The starting design is a 66-residue minibinder with two helices, and its target is an RloB domain-containing protein from Erysipelotrichales.

Target sequence: MVKRVGQKKRGNPSRKTKKIILMGTEGSNQTERKYFSSFNQLQNEYRILFSKGNNTDPVGVVNDLLKGAKKEELDLKHGDALACFIDVDFKSGREKELKEAIKLAKKKNVDLYLSNPCFEIWYLLHFRYSTKSYCSNDEVIKELSAYIQDYSKSKDVFELIIGKLETAFKNAKKLEDYHFENGTLDAIKKIPSTEVYKIVDKIIQNKSD

Starting binder: RRDRRRRDRREDDMAFLRFRRLVIAYLEQKLAKKGLSPERVEILRELINRLEREIPRLEERLRRRR

A model of the two together, with the target as the first chain:
Amino acid sequence: MVKRVGQKKRGNPSRKTKKIILMGTEGSNQTERKYFSSFNQLQNEYRILFSKGNNTDPVGVVNDLLKGAKKEELDLKHGDALACFIDVDFKSGREKELKEAIKLAKKKNVDLYLSNPCFEIWYLLHFRYSTKSYCSNDEVIKELSAYIQDYSKSKDVFELIIGKLETAFKNAKKLEDYHFENGTLDAIKKIPSTEVYKIVDKIIQNKSD
Amino acid sequence: RRDRRRRDRREDDMAFLRFRRLVIAYLEQKLAKKGLSPERVEILRELINRLEREIPRLEERLRRRR
Repeated sequence: MVKRVGQKKRGNPSRKTKKIILMGTEGSNQTERKYFSSFNQLQNEYRILFSKGNNTDPVGVVNDLLKGAKKEELDLKHGDALACFIDVDFKSGREKELKEAIKLAKKKNVDLYLSNPCFEIWYLLHFRYSTKSYCSNDEVIKELSAYIQDYSKSKDVFELIIGKLETAFKNAKKLEDYHFENGTLDAIKKIPSTEVYKIVDKIIQNKSD
Repeated sequence: RRDRRRRDRREDDMAFLRFRRLVIAYLEQKLAKKGLSPERVEILRELINRLEREIPRLEERLRRRR
């Protein structure tokens, strides 16, 4: 029997070890961590952890996640996953850095989830469908504030939005279809967009064999 | 690599129904904690009620898509 170095006992027939999703986010944003942390109490398939580091550049976030994967001894072949959340935010002039991060994530089997301009598009889609070409993160947050009183990047939104999850999935898929129908296939150019629903779908589908 | 999952609506409906029940159970645990403000209790109760009201419609939709 071949074991990876430092592997915990996972195949015990009377005990199940959760698969790890190690998540990386830009900077020290609290809202994303609070949102995803709430899923730890809601299902038994995944343990959601967060990489250490405060990098705000896309390649740096991916690298911090890879360091965390080594430290946590993740086994991607047996269901552990690396998830990286990156805001496109075209105004920052980061297209080259984003393309480098996408290439690195693909090479290293990191699941990269882009949101354009920012992660808050995922929150907004719980309340409404929109194809507006938002020019900045602040513009998205201003619209979100109509639905979430006193929103800030530190706010725990889980309870405020979880009841609308099905609506959010419908809107996110409709938005993806909109971009496909309009010939916008490059993820960096899809404004607005979010891929966050894909990791949420993974978490809630939670099929045990 | 990003893998777009293709799922029929039945699988999505089952996942949403299962997850909604898990969220309700989680909120009921939070409601059982001591020291909650009256405002917090009301917020949690209203959220639980809204989630519960949708269950019959989701169950009926799931039956129709068999």

None of these binders has been made or tested; every structure and binding effect is a prediction.

The binder's first helix supplies most of the interface. Its Phe16, Phe19 and Val23 cover a hydrophobic patch that includes target Leu42, Ile162, Leu165 and Ile204, while its Tyr26 rests against target Gln41 and Leu42. Salt bridges surround this core: binder Glu11 pairs with target Lys207, Asp12 with target Lys173, and Lys30 with target Glu159. From the second helix, Arg40 also reaches target Glu159, and Arg61 reaches target Glu166. Each step mutates the running best, initially this design.

## Step 1: Arg1Ile and Leu58Glu

Arg1Ile with Leu58Glu is predicted to weaken binding greatly. Position 1 has no stable target contact in either form. Leu58, on the second helix, grazes target Glu166, whereas Glu58 does not, and binder Arg61 loses its salt bridge to that residue. Repulsion between the glutamates may be responsible.

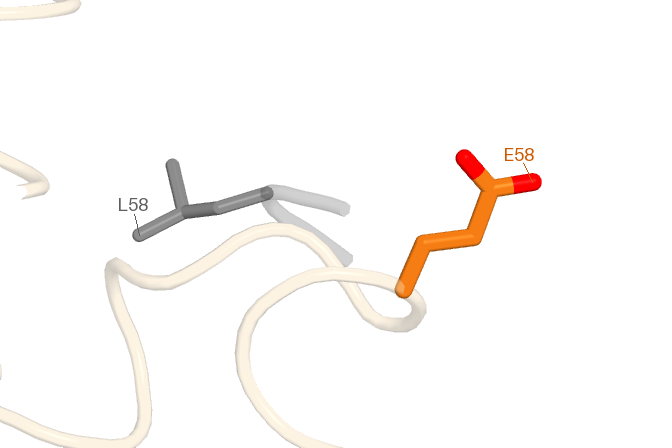
Leu58Glu, with the old binder overlaid on the new pose, the old side chain gray and the new orange; target residues, blue in other close-ups, are too distant to draw. Only one of the repeated predictions is pictured each time, with dashes for its possible hydrogen bonds; the text follows the consensus of the predictions, so the two can differ.

## Step 2: Phe19His and Leu47Phe

With Phe19His and Leu47Phe, predicted affinity falls sharply. Binder Phe19 lies among target Phe39, Leu42, Ile162, Leu165 and Ile204, and binder Leu47 against target Glu159. The variant cannot be placed reliably. Polar histidine probably suits the hydrophobic patch poorly, although the added bulk at 47 could also matter.

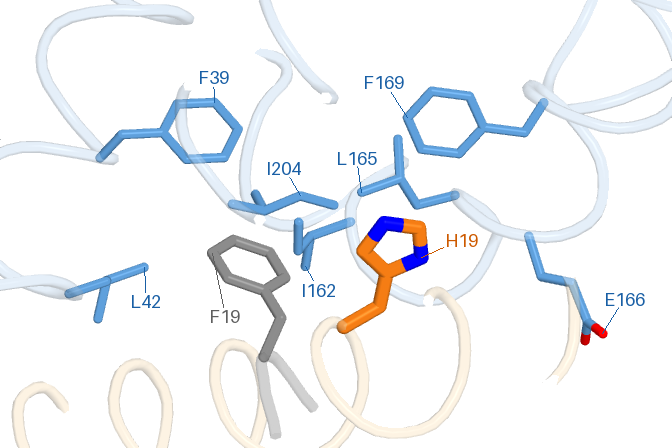
Phe19His with target Phe39, Leu42, Ile162, Leu165, Glu166, Phe169 and Ile204.

## Step 3: Glu11Trp and Asp12Asn

Combining Glu11Trp and Asp12Asn lowers predicted affinity. These first-helix positions give up their salt bridges to target Lys207 and Lys173. Both new residues hydrogen-bond to target Gln205, and the tryptophan also leans on it, but these neutral contacts apparently do not repay the lost charge pairing.

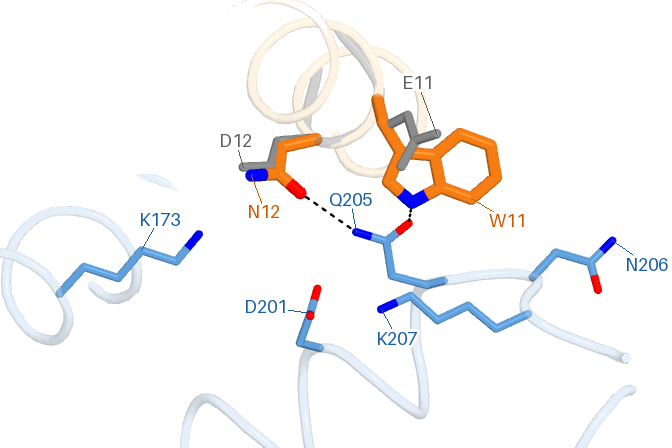
Glu11Trp and Asp12Asn with target Lys173, Asp201, Gln205, Asn206 and Lys207.

## Step 4: Asp12Pro and Asp13Glu

Asp12Pro plus Asp13Glu is predicted to weaken binding. Proline forfeits the salt bridge to target Lys173 and only brushes target Gln205; lacking a backbone amide hydrogen, it may also disturb the helix. Binder Glu13, like the aspartate before it, leaves a negative charge near target Glu166.

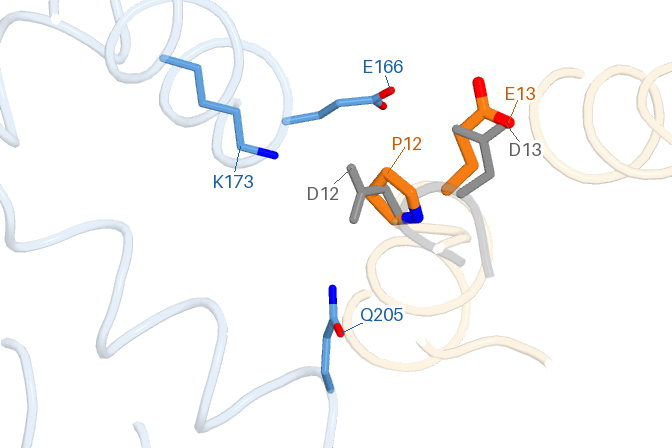
Asp12Pro and Asp13Glu with target Glu166, Lys173 and Gln205.

## Step 5: Arg2Glu and Asp3Glu

Predicted affinity falls with Arg2Glu and Asp3Glu. Both sit in the binder's N-terminal loop, and neither holds a contact with the target before or after. The binder's net charge becomes less positive, but the contacts do not explain the result.

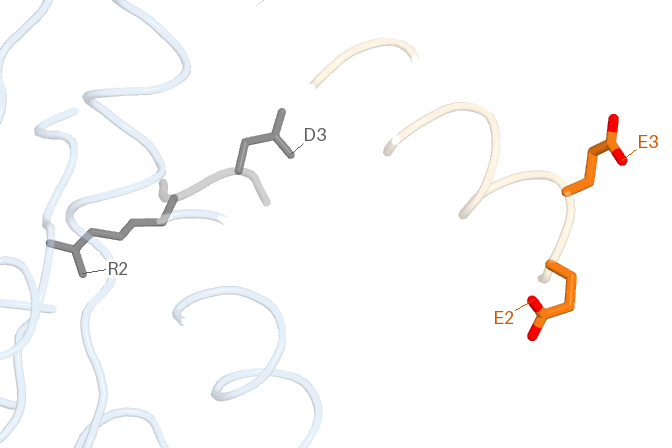
Arg2Glu and Asp3Glu, with the old binder overlaid on the new pose and no target residue near enough to draw.

## Step 6: Arg2Gln and Lys30Val

Arg2Gln and Lys30Val bring a large fall in predicted affinity. Binder Arg2 has no lasting target contact, but Lys30, on the first helix, pairs with target Glu159. Valine is short and uncharged and cannot do the same, which may be why no dependable binding arrangement emerges.

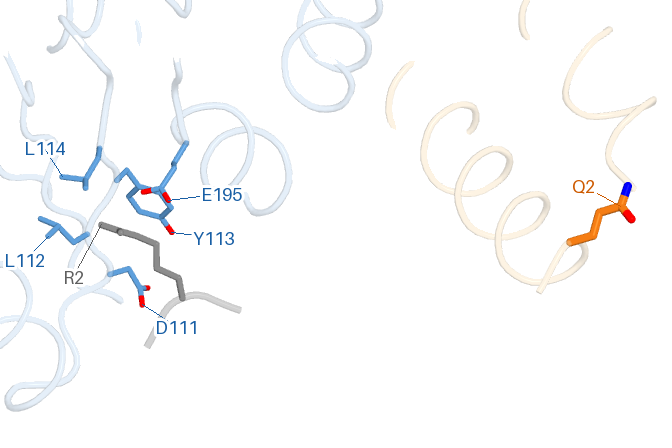
Arg2Gln, with the variant overlaid on the earlier pose, alongside target Asp111, Leu112, Tyr113, Leu114 and Glu195.

## Step 7: Asp12Glu and Lys30His

Together, Asp12Glu and Lys30His are predicted to weaken binding severely. The binder's placement becomes uncertain, so new contacts cannot be read. Glutamate keeps the charge that position 12 offers target Lys173, whereas mostly neutral histidine is a poor partner for target Glu159. Suspicion again falls on position 30, though neither mutation is isolated.

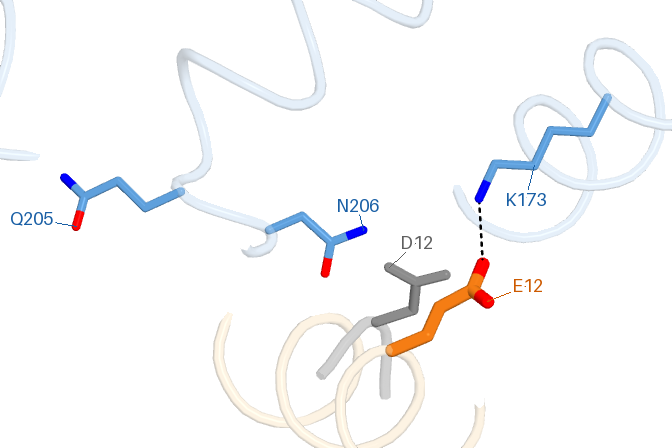
Asp12Glu with target Lys173, Gln205 and Asn206.

## Step 8: Arg7Tyr and Phe16Tyr

Predicted affinity drops steeply with Arg7Tyr and Phe16Tyr. Binder Arg7 is a loop residue without a steady partner, while Phe16 nestles against target Leu165, Glu166, Phe169 and Ile204. Burying a hydroxyl there could cost both space and hydrogen bonds to water, but the modelled complex is too uncertain to show this.

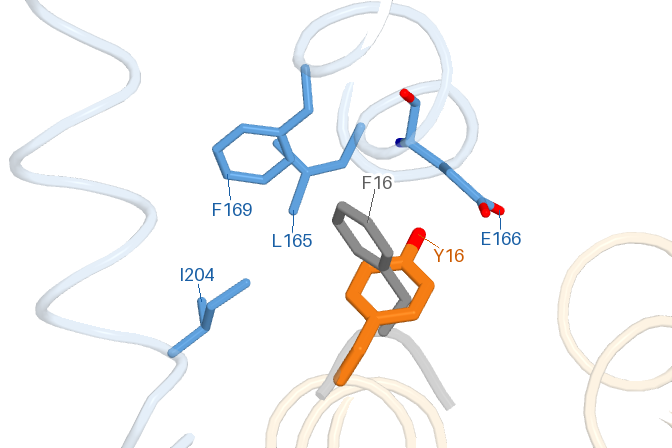
Phe16Tyr with target Leu165, Glu166, Phe169 and Ile204.

## Step 9: Leu27Tyr and Leu44Lys

Leu27Tyr and Leu44Lys leave predicted affinity about unchanged, so the starting design remains the running best. Both leucines skim target Glu159. Lys44, on the second helix, now forms a salt bridge with it, and Tyr27 lightly touches target Gly163.

The binder also shifts. Its Arg18 gains a salt bridge to target Asp201 and contact with Ile204, while its Phe16 trades target Leu165 and Ile204 for Lys170. The gains and losses seem to cancel.

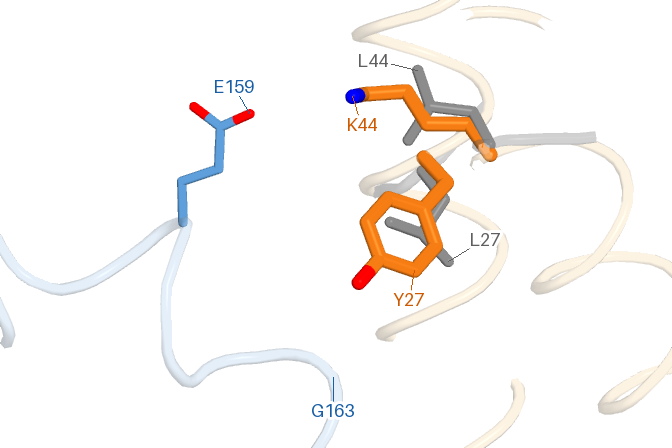
Leu27Tyr and Leu44Lys with target Glu159 and Gly163, the old binder overlaid on the new pose.

## Step 10: Arg5Thr and Lys30Leu

Much weaker binding is predicted for Arg5Thr with Lys30Leu. Loop residue Arg5 has no stable contact to lose, while Lys30 has its bridge to target Glu159. Leucine favors helices more than valine does, yet again the binder finds no convincing position, suggesting that the missing charge matters more than helix stability.

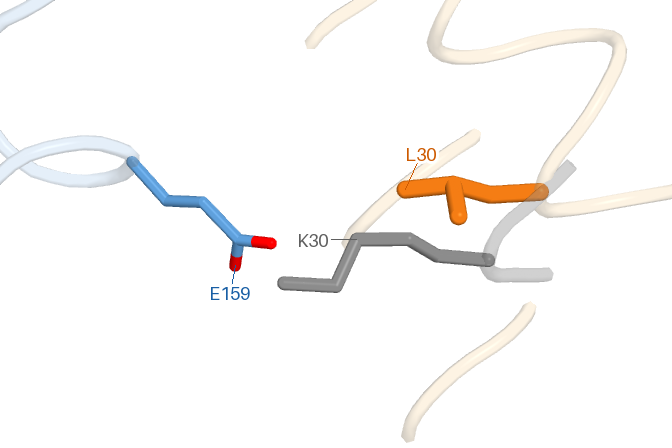
Lys30Leu with target Glu159.

## Step 11: Arg4Glu and Tyr26Leu

Arg4Glu with Tyr26Leu sends predicted affinity far below the running best. Binder Tyr26 contacts target Gln41 and Leu42, and in this variant the smaller leucine reaches only Leu42. Position 4 reverses its charge without engaging the target. These modest contact changes do not reveal which mutation causes so large a loss.

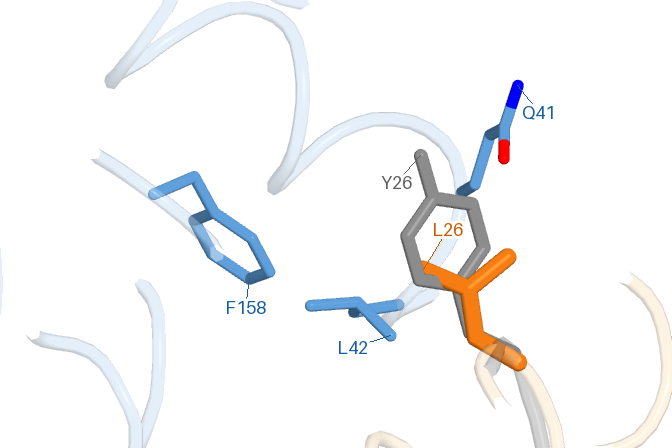
Tyr26Leu with target Gln41, Leu42 and Phe158.

## Step 12: Leu22Asn and Tyr26Leu

Leu22Asn with Tyr26Leu is predicted to strengthen binding, and both mutations enter the running best. On the first helix, Leu22 only grazes target Leu42, whereas Asn22 hydrogen-bonds to the backbone of target Gln43. A short amide seems to suit this spot by supplying a polar partner for the main chain. Binder Leu26 here lies against both target Gln41 and Leu42.

Tyr26Leu also appears in step 11, so the contrast lies in its companion mutation. Whether it helps on its own is unknown.

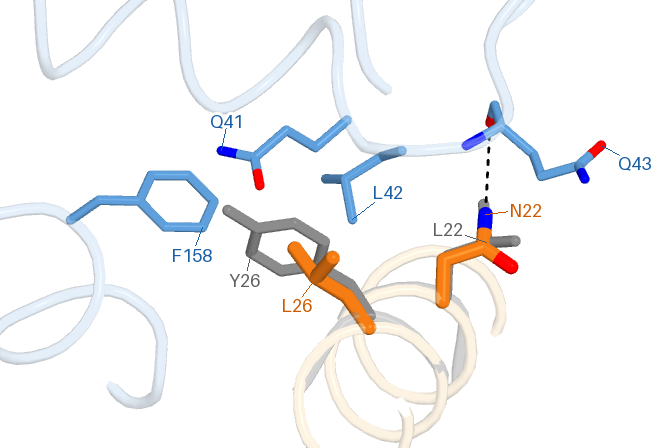
Leu22Asn and Tyr26Leu with target Gln41, Leu42, Gln43 and Phe158.

## Step 13: Glu11Tyr and Leu26Ile

Glu11Tyr and Leu26Ile cause a steep fall in predicted affinity from the new running best. Tyr11 rests on target Gln205 instead of pairing with Lys207. Ile26 keeps target Leu42 but loses Gln41, perhaps because isoleucine branches closer to the backbone than leucine. Either mutation could be responsible.

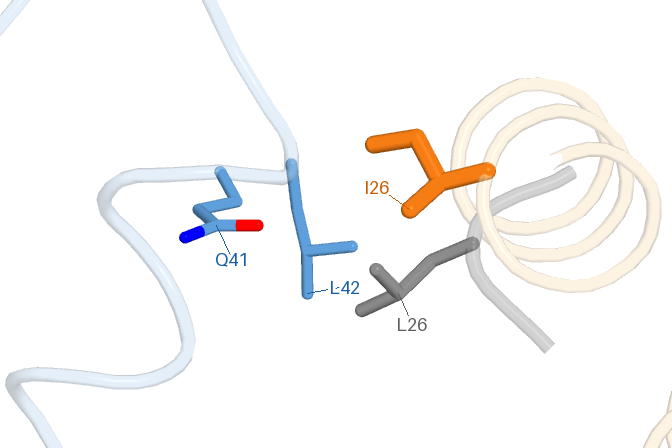
Leu26Ile with target Gln41 and Leu42.

## Step 14: Lys30Tyr and Leu51His

Binding is predicted to weaken greatly with Lys30Tyr and Leu51His. Tyrosine cannot replace the salt bridge to target Glu159, and histidine adds polarity where binder Leu51, on the second helix, just reaches target Gly163. As with the earlier replacements of Lys30, no reliable complex is obtained.

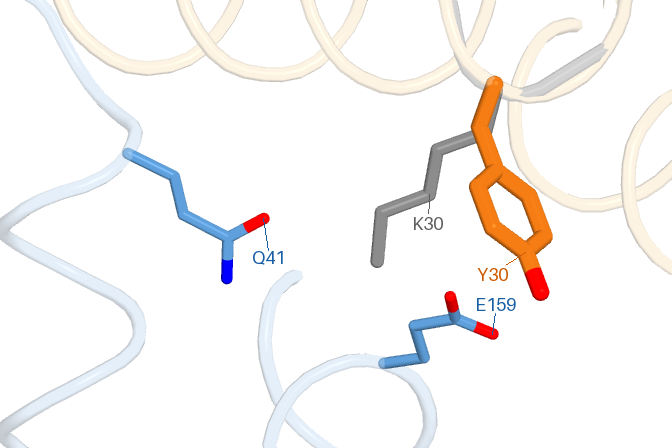
Lys30Tyr with target Gln41 and Glu159, the variant overlaid on the earlier pose.

## Step 15: Phe19Val and Arg20Phe

With Phe19Val and Arg20Phe, predicted affinity rises, and both are carried forward. Val19 keeps target Ile162 and Ile204 but gives up Phe39, Leu42 and Leu165. Phe20 settles on target Gly163, which Arg20 scarcely reaches; glycine has no side chain, so a ring can lie close to its backbone.

Nearby, binder Asn22 gains packing and a backbone hydrogen bond with target Leu42, and binder Val23 meets target Phe158. Binder Arg18 loses its hydrogen bond to the target Gln205 backbone, and Leu26 leaves target Leu42. A smaller, still nonpolar residue at 19 may let the helix settle differently, but the credit belongs to the pair.

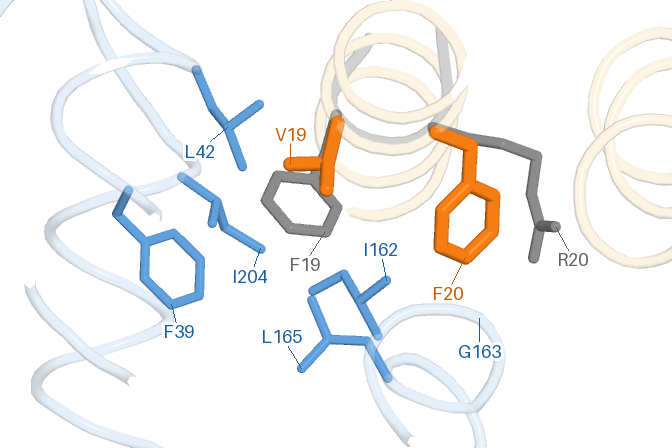
Phe19Val and Arg20Phe with target Phe39, Leu42, Ile162, Gly163, Leu165 and Ile204.

## Step 16: Met14His and Gln29Arg

Met14His and Gln29Arg make little difference to predicted affinity and are not kept. Although both lie on the first helix, neither position engages the target steadily before or after, which fits the neutral outcome.

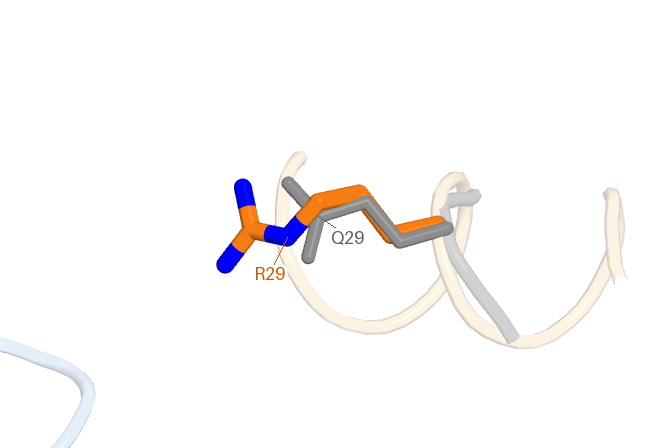
Gln29Arg, with no target residue close enough to draw.

## Step 17: Ala15Lys and Leu47Glu

Ala15Lys with Leu47Glu is predicted to weaken binding. Binder Ala15 sits against target Ile204 and Gln205; lysine keeps Ile204 and adds a salt bridge to target Asp201. Binder Glu47 replaces leucine's packing against target Glu159 with glancing contacts, plausibly because the acids repel.

Elsewhere, binder Val19 loses target Ile162, Asp12 and Asn22 lose hydrogen bonds, and Arg50 approaches the like-charged target Lys164. These costs apparently outweigh the new bridge and some added packing by binder Leu26 and Arg50.

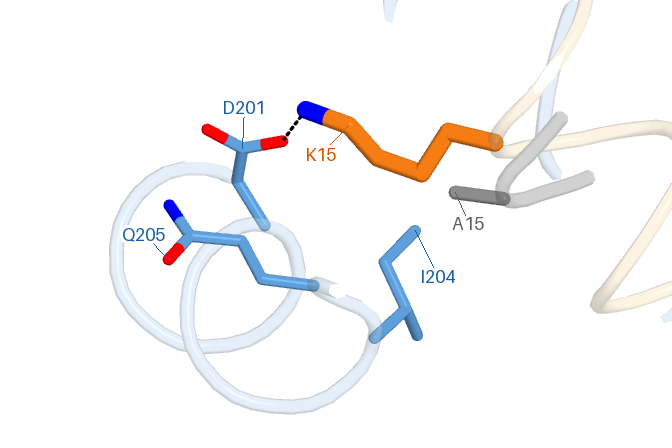
Ala15Lys with target Asp201, Ile204 and Gln205.

## The final design

The best design comes from step 15 and carries Phe19Val, Arg20Phe, Leu22Asn and Tyr26Leu. Its predicted affinity is far above that of the start, and its interface is modelled with confidence.

Final binder: RRDRRRRDRREDDMAFLRVFRNVIALLEQKLAKKGLSPERVEILRELINRLEREIPRLEERLRRRR

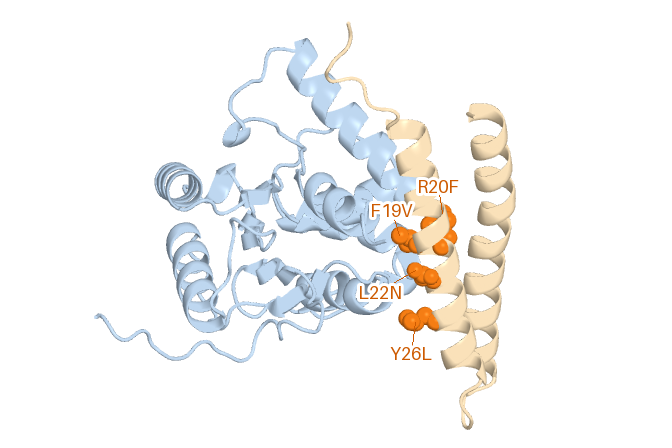
The whole final complex, with the target pale blue, the binder pale orange and side chains that differ from the start as orange spheres.

## What this target wants

The predictions favor a helix with a nonpolar center: binder Phe16 against target Leu165, Phe169 and Ile204, valines at 19 and 23 around target Ile162, and Phe20 over target Gly163. Beside these, they favor Asn22 bonding to the target backbone at Leu42, together with Leu26 against target Gln41.

Around that center, they favor complementary charges: binder Lys30 and Arg40 for target Glu159, Arg57 and Arg61 for target Glu166, and Asp12 for target Lys173. The case for Lys30 is the most consistent, since every variant replacing it loses a reliable placement.

Because the mutations come in pairs, each warning is an inference. The predictions argue against adding polar groups at binder positions 16 and 19, removing the charges at 12 and 30, and placing acids at 47 or 58 beside the target's glutamates.